Target, Protein involved in gliding motility 9 Secretion System Type.5A (possibly one domain of it): MRKVLPILAVILMLGSCSKDDGEINGFSEHEKSVLEAIQGTFYGEYSINNGATVYRTEEITFTPYSEPKEIVSQFGTFKACGDAIIDEVYTGVETHSVCYLVISTPVYDGQVQTVSFYEYNTASGEVTDKEDKRILTIVDNSTIKLRAYGSAENNDIIFTKR
Starting binder, a nanobody, with residues numbered sequentially along each chain: QVQLQESGGGSVQAGGSLTLSCAASGYISSNYLLGWFRQAPGKENEGVAAIKVSNGRITYADSVKGRFTISRDNAKDTVYLRMNSLKPEDTAIYYCASLRRGAPPADETNYWGQGTQVTVSS

The predicted pose of the binder on its target:
């Protein structure tokens, strides 16, 4: 009775243009590939004056789950692949966030890889913030680039593994 | 498009108090940090205080802890900075900013006010 409309919403999500490329233990091969490449702690610096002055730092620790977790929230229903713990410093102002990590699956050649972070209350599991969507470039085993979705390509921030 | 307008700056003697206001107009995502930054003559821009809009979490720079209080009007995207026990070192242009996580300072998705001068005399 009460589930018909939510099931339709879930069906619409599942019926979107994304493809499942051989799920293993609930993760697609693509999701596993991304998680393997980004697992760990990465550090990035935001600078001004042509790199001379670091004004903001961001440290992100990616911790994959053993299996994906469906999260139902006021911001939507999504498949969380792990935790992203984000620590930021803005010239003496510090923030700490624990986020669900969502990994997109590109469906056509040239489509950018995105990840999304949804901050949550660790005691309740409740999502507490809107999507923080980033464009991700995996450079190598120790280097990734992130930028806010919609930002110009030259705004990539280089993150190095710690 | 978001516009931020600071007000409440001025001159005071050391030990005095001021309250700055930042009124936001236009769309502001609940994912943004709203906060105050300052730049003294010949010095780098530095963070003073910030509120995470979505959950109200507040952070202060060590240099202002216990003296400054940031607050937000629950009904509007208006942020205040109450500054007590002001010191000459607090003299600066104070900027309100709405920052998107993951964006560099110059990114067009970050918004900065035009600044308000605070001058603290000995």
């Amino acid at each position: 009775m009460r589930k018909v409309l939510p099931i339709l919403a879930v069906i619409l999500m599942l019926g979107s243009c994304s493809k499942d490329d051989g799920e293993i233990n609930g993760f697609s091969e693509h999701e596993k590939s991304v998680l393997e490449a980004i697992q760990g702690t990465f550090y990035g610096e935001y600078s001004i004056n042509n790199g001379a002055t670091v004004y903001r730092t961001e440290e992100i620790t990616f911790t994959p789950y053993s299996e994906p977790k469906e999260i139902v929230s006021q911001f939507g229903t999504f498949k969380a692949c792990g935790d992203a713990i984000i620590d930021e410093v803005y010239t003496g102002v510090e923030t700490h966030s624990v986020c669900y990590l969502v990994i997109s699956t590109p469906v056509y050649d040239g489509q950018v890889q995105t990840v999304s972070f949804y901050e949550y209350n660790t005691a309740s599991g409740e999502v507490t913030d809107k999507e923080d969507k980033r464009i991700l470039t995996i450079v190598d085993n120790s280097t990734i680039k992130l930028r806010a979705y919609g930002s110009a390509e030259n705004n990539d921030i280089i993150f190095t593994k710690r | 498009q978001v516009q931020l307008q600071e007000s409440g700056g001025g001159s005071v003697q050391a030990g005095g108090s001021l309250t700055l206001s930042c009124a936001a107009s236009g769309y502001i995502s609940s994912n943004y940090l709203l906060g105050w930054f300052r730049q003294a003559p010949g010095k780098e821009n530095e963070g003073v205080a910030a509120i995470k809009v979505s959950n109200g979490r507040i952070t202060y720079a060590d240099s202002v802890k216990g003296r400054f209080t940031i607050s937000r009007d629950n009904a509007k995207d208006t942020v205040y900075l109450r500054m007590n026990s002001l010191k000459p070192e607090d003299t600066a242009i104070y900027y309100c900013a709405s920052l998107r996580r993951g964006a560099p300072p110059a990114d067009e998705t970050n918004y900065w006010g035009q600044g308000t001068q605070v001058t603290v005399s000995s």

In what follows, structures and effects on binding alike are inferred by computation, not observed in experiments.

## Leu99Arg + Pro104Leu

Problem: With Leu99Arg + Pro104Leu, is binding to the target tightened or loosened?

Solution: Loosened, by the prediction. Both residues sit in the binder's CDR3 loop. In the starting design, the first working design, Leu99 packs against the target's Tyr90 and Pro104 against its Asn155. The variant's modelled pose is too uncertain to show what replaces these contacts. Putting a charge where a greasy side chain met an aromatic ring may be part of the cost, but the two mutations are not separated. The working design stays as it is.

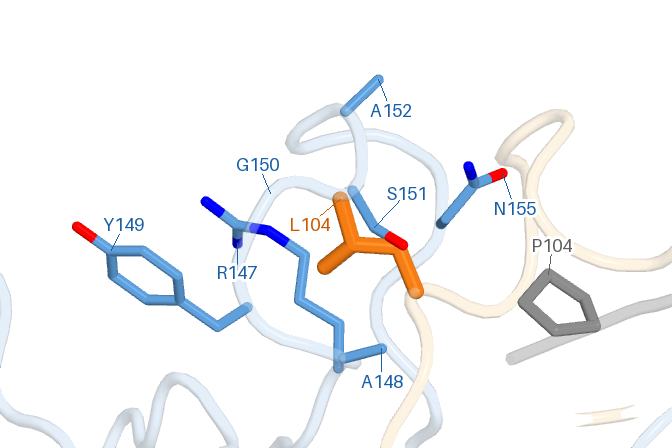
Pro104Leu laid onto the earlier design's pose, with the old side chain in gray, the new one in orange and target residues, including Ala148 and Asn155, in blue. The close-ups each come from a single predicted structure, whose polar contacts are dashed; a bond that most other predictions lack is treated as absent in the text.

## Thr59Ile

Problem: Does Thr59Ile make the binder–target association less stable?

Solution: Yes, the association is predicted to become less stable. Thr59, in CDR2, packs on the target's Val93 and Glu94, and its side chain hydrogen-bonds to the backbone of Glu94. The new pose is not reliable enough to read. Isoleucine suits a greasy neighbour such as Val93, but its side chain cannot hydrogen-bond, which probably matters here. The mutation is not kept.

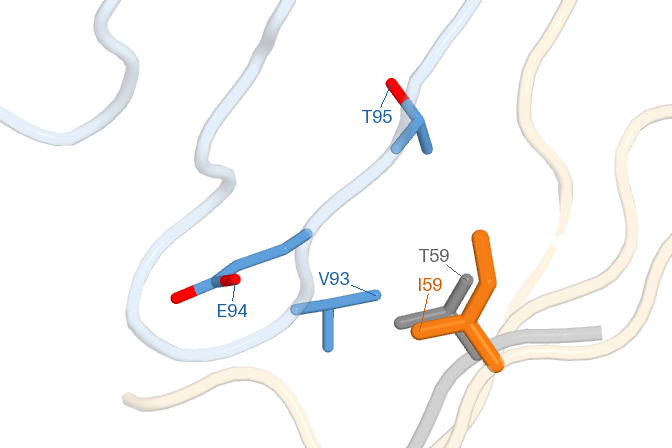
Thr59Ile beside the target's Val93, Glu94 and Thr95.

## Lys52Asn + Leu99Phe

Problem: Characterise the effect of Lys52Asn + Leu99Phe on binding to the target.

Solution: Unfavourable: binding is predicted to suffer. Lys52, in CDR2, hydrogen-bonds to the target's Ser97 and forms salt bridges with Glu119 and Asp129; Leu99 packs on Tyr90. The model does not settle on a trustworthy pose for the variant. Asparagine carries no charge, so it cannot keep those salt bridges, a likely contributor. What phenylalanine does alone remains unknown. The working design is unchanged.

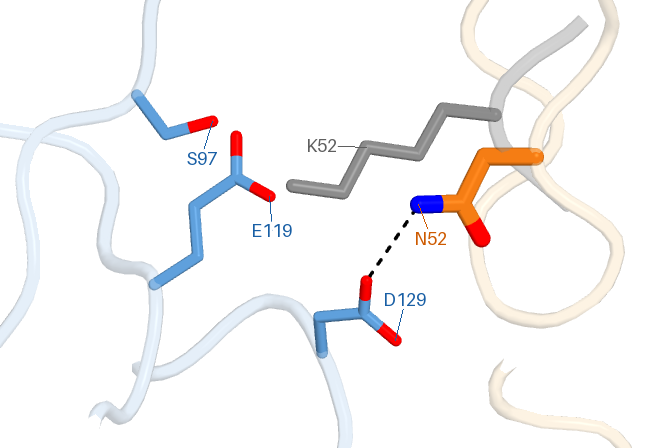
Lys52Asn near the target's Ser97, Glu119 and Asp129.

## Asn55Asp + Asn110Asp

Problem: What consequence does Asn55Asp + Asn110Asp have for the binding of the binder to the target?

Solution: Binding is predicted to become stronger. Asn55, in CDR2, only grazes the target's Glu119, and Asn110, in CDR3, has no steady partner. Afterwards Asp55 lies near the like-charged Glu119, while Asp110 forms a salt bridge with Arg56. Elsewhere, Lys52 gains a hydrogen bond to the backbone of His96, and Arg101 gives up its salt bridge with Glu88. The new salt bridge is the more plausible source of benefit, though the pair was never split. Both mutations join the working design.

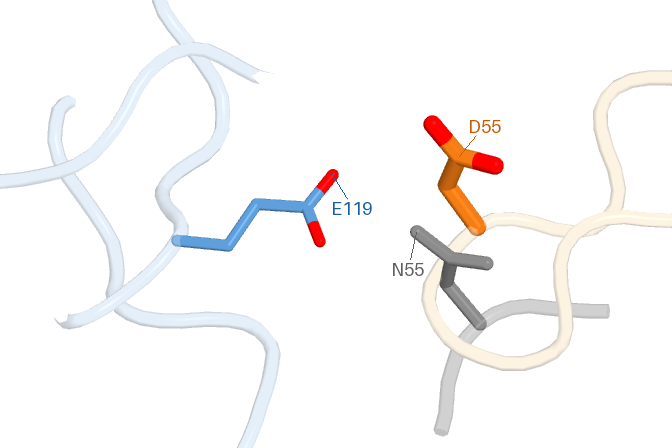
Asn55Asp close to the target's Glu119.

## Arg101His

Problem: With Arg101His, is binding to the target tightened or loosened?

Solution: Loosened, and by a wide margin, in the prediction. Arg101, in CDR3, packs on the target's Ile86, hydrogen-bonds to Ser97 and forms salt bridges with Glu119 and Asp132. No dependable pose emerges for His101. Histidine is shorter and often uncharged, so it is probably a poor stand-in among these acidic residues. Arg101 stays.

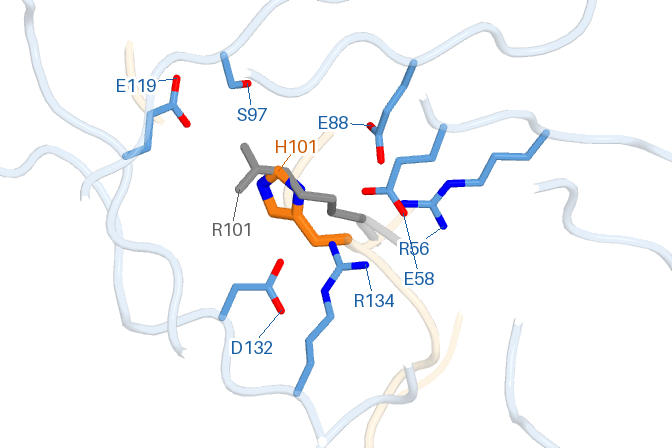
Arg101His among target residues including Glu88, Ser97, Glu119 and Asp132.

## Lys52Arg + Ala106Ser

Problem: Does Lys52Arg + Ala106Ser make the binder–target association less stable?

Solution: Yes, the association is predicted to become much less stable. Lys52 hydrogen-bonds to Ser97 and to the backbone of His96 on the target, and forms a salt bridge with Glu119. Ala106, in CDR3, has no steady target contact. The variant's pose cannot be trusted in detail. Arginine keeps the positive charge, so loss of charge does not explain the result; its different size and shape may matter, but Ala106Ser is not ruled out. Neither mutation is carried forward.

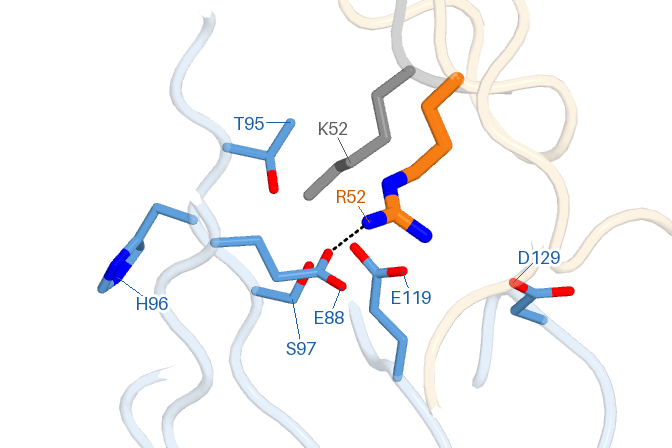
Lys52Arg near target residues including His96, Ser97 and Glu119.

## Gly102Pro

Problem: Characterise the effect of Gly102Pro on binding to the target.

Solution: Neutral: predicted binding is about the same. Gly102, in CDR3, only lightly touches the target, while Pro102 packs on Arg134 and Ala148. Next door, Arg101 loses its salt bridges with Glu119 and Asp132, gains one with Glu88 and comes close to the like-charged Arg56. These gains and losses may roughly cancel. The working design keeps glycine.

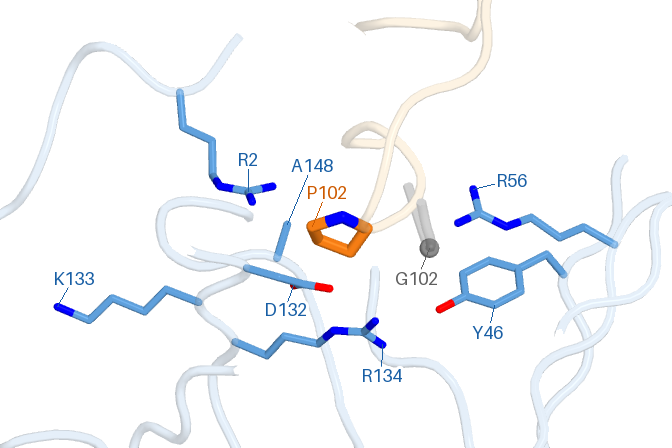
Gly102Pro near target residues including Arg56, Arg134 and Ala148.

## Ser54Leu + Arg100Thr

Problem: What consequence does Ser54Leu + Arg100Thr have for the binding of the binder to the target?

Solution: Binding is predicted to become much weaker. Ser54, in CDR2, hydrogen-bonds to the target's Glu119 and packs on Asp129. Arg100, in CDR3, uses its backbone, not its side chain, to hydrogen-bond to Arg56. The variant gives no clear view of the new contacts. A greasy leucine cannot replace serine's hydrogen bond and probably sits poorly beside acidic residues, but the share due to Arg100Thr is unknown. Both mutations are dropped.

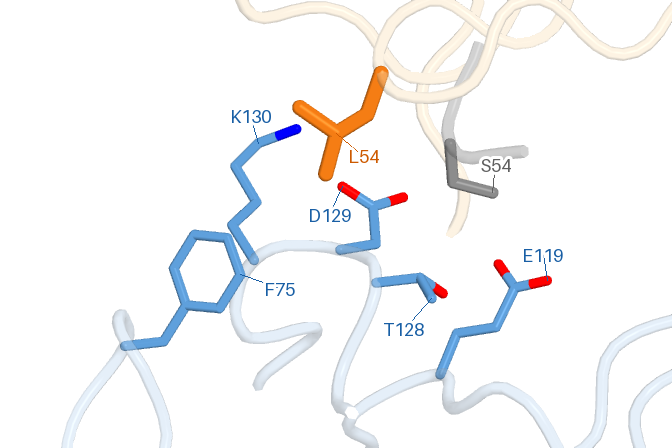
Ser54Leu near target residues including Glu119, Asp129 and Lys130.

## Gly102Ala

Problem: With Gly102Ala, is binding to the target tightened or loosened?

Solution: Loosened, by the prediction. Like Gly102, Ala102 makes only light contact with the target, including Tyr46, Arg56 and Arg134. Nearby contacts even increase: Tyr32 packs on Glu88, and Arg101 packs on Asp132 and hydrogen-bonds through its backbone to Arg56. The contacts therefore do not explain the loss. Size alone is no answer either, since the bulkier proline was predicted to be neutral. Glycine remains.

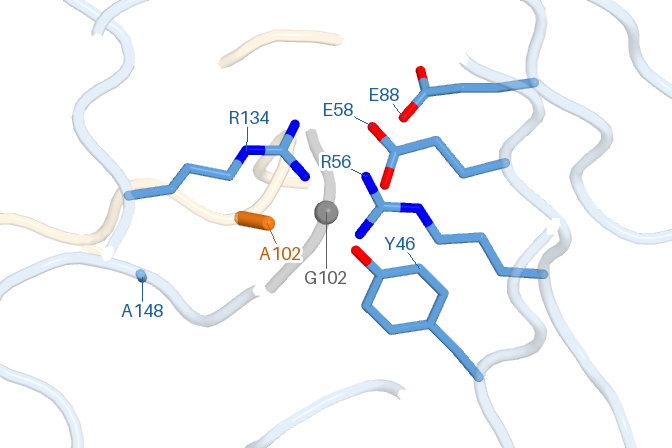
Gly102Ala near target residues including Tyr46, Arg56 and Arg134.

## Arg100Tyr

Problem: Does Arg100Tyr make the binder–target association less stable?

Solution: No, the association is predicted to become more stable. The backbone of residue 100 switches its hydrogen bond from the target's Arg56 to Tyr90. Elsewhere, Ser30 gains a hydrogen bond to Asp129, Asn31 packs on Lys130 and Lys52 packs on Thr95, while Tyr32 loses its contacts with Thr95 and Ser97. The new tyrosine side chain makes no clear contact of its own, so the reason for the gain stays open. Arg100Tyr joins Asn55Asp and Asn110Asp in the working design.

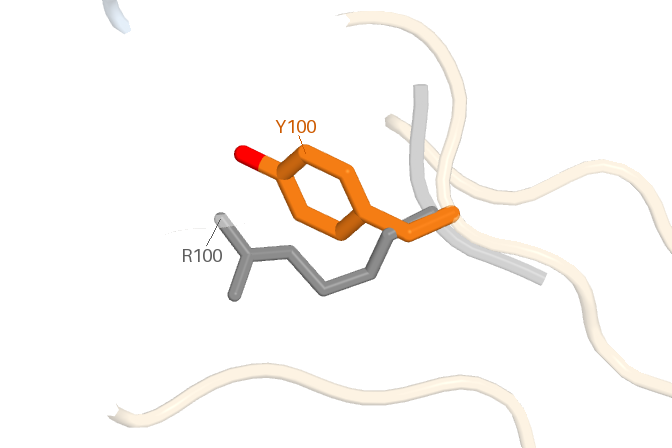
Arg100Tyr, with no target residue close enough to be drawn.

## Gly102Ser + Ala103Val

Problem: Characterise the effect of Gly102Ser + Ala103Val on binding to the target.

Solution: Strongly unfavourable: binding is predicted to suffer badly. In the working design, Gly102's backbone hydrogen-bonds to the target's Arg56 and Glu88, and Ala103, also in CDR3, packs on Arg134 and Ala148. What becomes of these contacts cannot be read with confidence. Added bulk at 103 may fit poorly, but the blame cannot be divided between the two mutations. The working design stands.

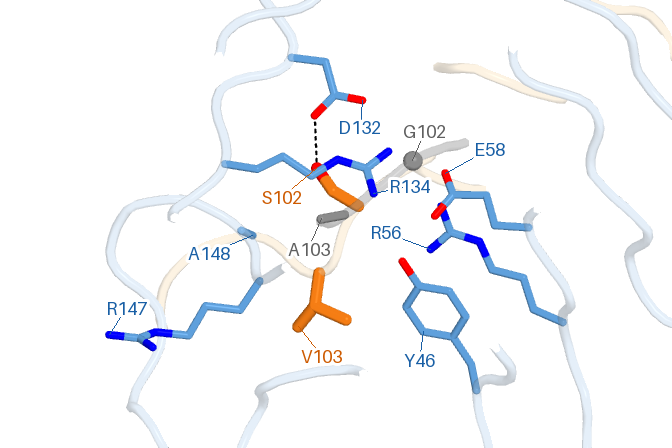
Gly102Ser + Ala103Val near target residues including Arg56, Arg134 and Ala148.

## Lys52Arg + Ala103Phe

Problem: What consequence does Lys52Arg + Ala103Phe have for the binding of the binder to the target?

Solution: Binding is predicted to become much weaker. Lys52 now packs on the target's Thr95 as well as holding His96, Ser97 and Glu119, while Ala103 packs on Arg134 and Ala148. The model offers no firm picture of either replacement. Phenylalanine is far larger than alanine and may not fit, yet Lys52Arg could equally be responsible. Both positions revert.

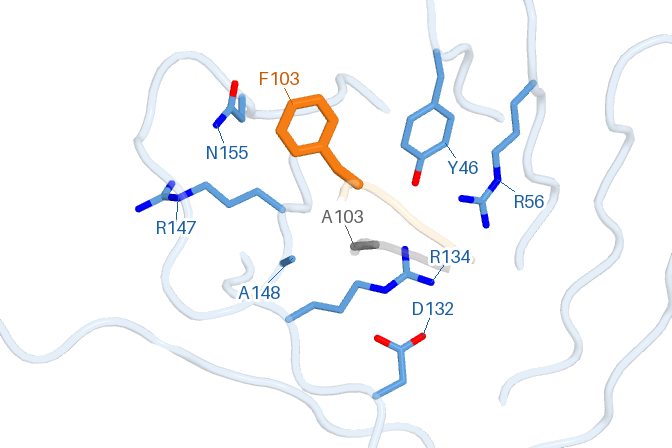
Ala103Phe near target residues including Arg134, Ala148 and Asn155.

## Gly102Arg

Problem: With Gly102Arg, is binding to the target tightened or loosened?

Solution: Loosened, by the prediction, despite a wealth of contacts. Arg102 keeps the backbone hydrogen bonds to Arg56 and Glu88 and adds one to Tyr90. It also packs on Glu58, Ile86 and Glu88, hydrogen-bonds to Ser97 and forms salt bridges with Glu119 and Asp132. Its closeness to the like-charged Arg134 may cost something, but the contacts as a whole do not account for the loss. Gly102 is retained.

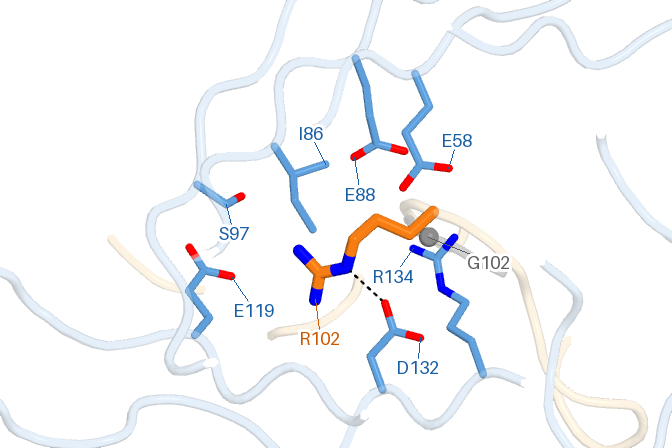
Gly102Arg among target residues including Glu88, Glu119, Asp132 and Arg134.

## Leu99Val

Problem: Does Leu99Val make the binder–target association less stable?

Solution: Yes, the association is predicted to become less stable. Val99 still packs on the target's Tyr90, but Leu33 no longer does, and Phe37 loses its packing on Val93. New hydrogen bonds, from Thr59 to the backbone of Glu94 and from Asp110 to Tyr90, do not make up the difference. Valine is smaller than leucine and probably covers less of the greasy surface. Leucine stays at 99.

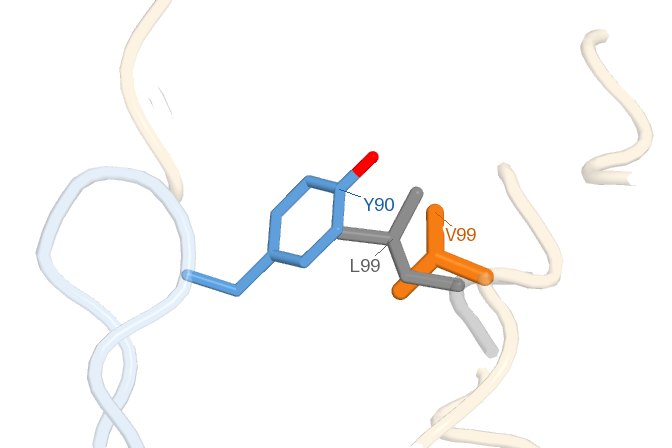
Leu99Val against the target's Tyr90.

## Pro104Arg

Problem: Characterise the effect of Pro104Arg on binding to the target.

Solution: Favourable: binding is predicted to improve. Pro104 lightly touches the target's Arg56 and Ala148; Arg104 lightly touches only Ala148. The one clear gain lies elsewhere, where Thr59 hydrogen-bonds to the backbone of Glu94. That bond may help, but the contacts at 104 itself do not explain the improvement. Pro104Arg enters the working design.

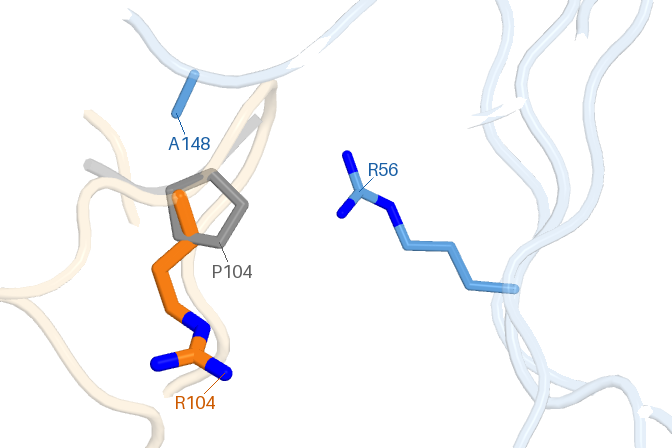
Pro104Arg near the target's Arg56 and Ala148.

## Lys52Arg + Thr59His

Problem: What consequence does Lys52Arg + Thr59His have for the binding of the binder to the target?

Solution: Binding is predicted to become much weaker. Lys52 holds Thr95, His96, Ser97 and Glu119 on the target, and Thr59 packs on Val93 and Glu94 while bonding to the latter's backbone. The replacements cannot be placed reliably. Histidine can hydrogen-bond, but it is bulkier than threonine and may not fit the same spot; again, Lys52Arg clouds the reading. Neither mutation is adopted.

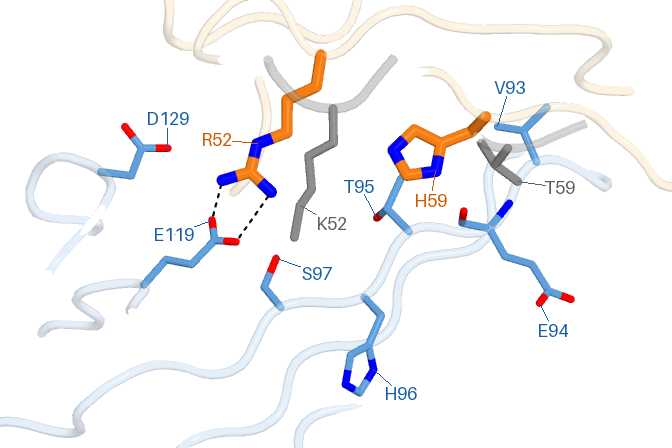
Lys52Arg + Thr59His near target residues including Val93, Glu94, Ser97 and Glu119.

## Leu33His

Problem: With Leu33His, is binding to the target tightened or loosened?

Solution: Loosened, and heavily, in the prediction. Leu33, in CDR1, packs on the target's Tyr90 and Thr95. The pose of His33 is too unsure to interpret. Swapping a greasy side chain for a polar one probably weakens the packing on Tyr90. Leucine stays.

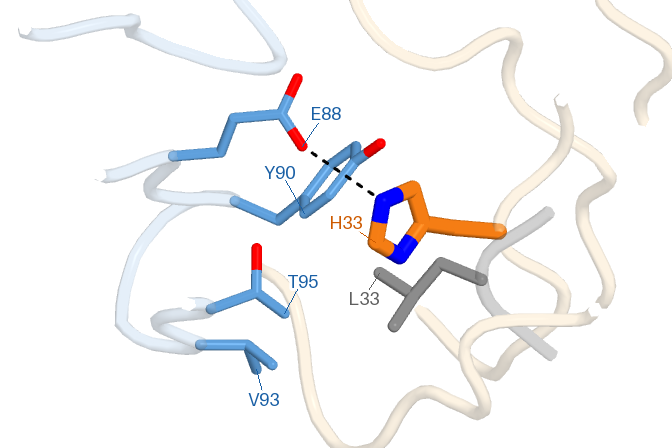
Leu33His near target residues including Tyr90, Val93 and Thr95.

## The best design and what this target wants

The best design overall carries Asn55Asp + Arg100Tyr + Pro104Arg + Asn110Asp and is predicted to bind far better than the starting binder.

Final binder: QVQLQESGGGSVQAGGSLTLSCAASGYISSNYLLGWFRQAPGKENEGVAAIKVSDGRITYADSVKGRFTISRDNAKDTVYLRMNSLKPEDTAIYYCASLYRGARPADETDYWGQGTQVTVSS

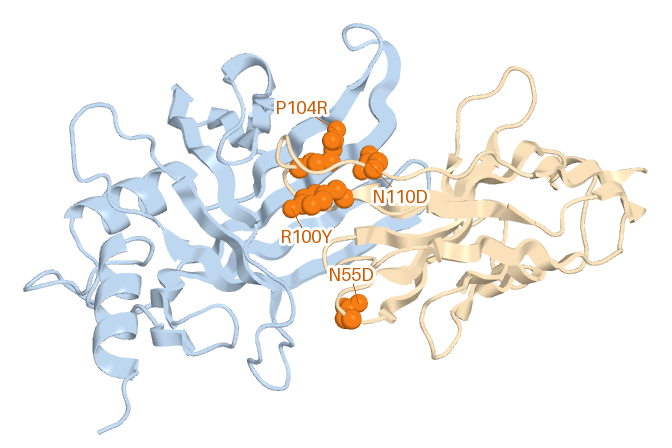
The whole final complex, with the target in pale blue, the binder in pale orange and the side chains that differ from the start as orange spheres.

The predictions favor a greasy patch flanked by charge. Leu33 and Leu99 cover the target's Tyr90, helped by Phe37. Keep these leucines: histidine at 33 and valine at 99 are each predicted to cost binding on their own.

Around the patch, the target's Glu88, Glu119 and Asp129 call for positive charge. Arg101 answers all three in the final model, and histidine is a poor substitute. Lys52 bonds to Glu119, Ser97 and the backbone of His96. Every variant that changes it is predicted to be worse, even with arginine, though always alongside another mutation.

Position 59 favors a small side chain that can both pack and hydrogen-bond, as threonine does; isoleucine alone is predicted to be worse. Ser54 bonds to Glu119, and leucine there looks risky, though it was tried only with Arg100Thr.

Gly102 and Ala103 are best left small. At 102, proline is neutral, while alanine and arginine are each predicted to hurt. Larger residues at 103 appear only in poor pairs, so the case against them is weaker.

Tyrosine at 100 and arginine at 104 are each favored without a clear explanation from their own contacts. The two aspartates, at 55 and 110, are favored only as a pair, with Asp110's salt bridge to Arg56 the likelier help. Above all, avoid trading the greasy contacts for polar ones, and do not count on extra contacts alone: Gly102Arg gains many and is still predicted to bind less well.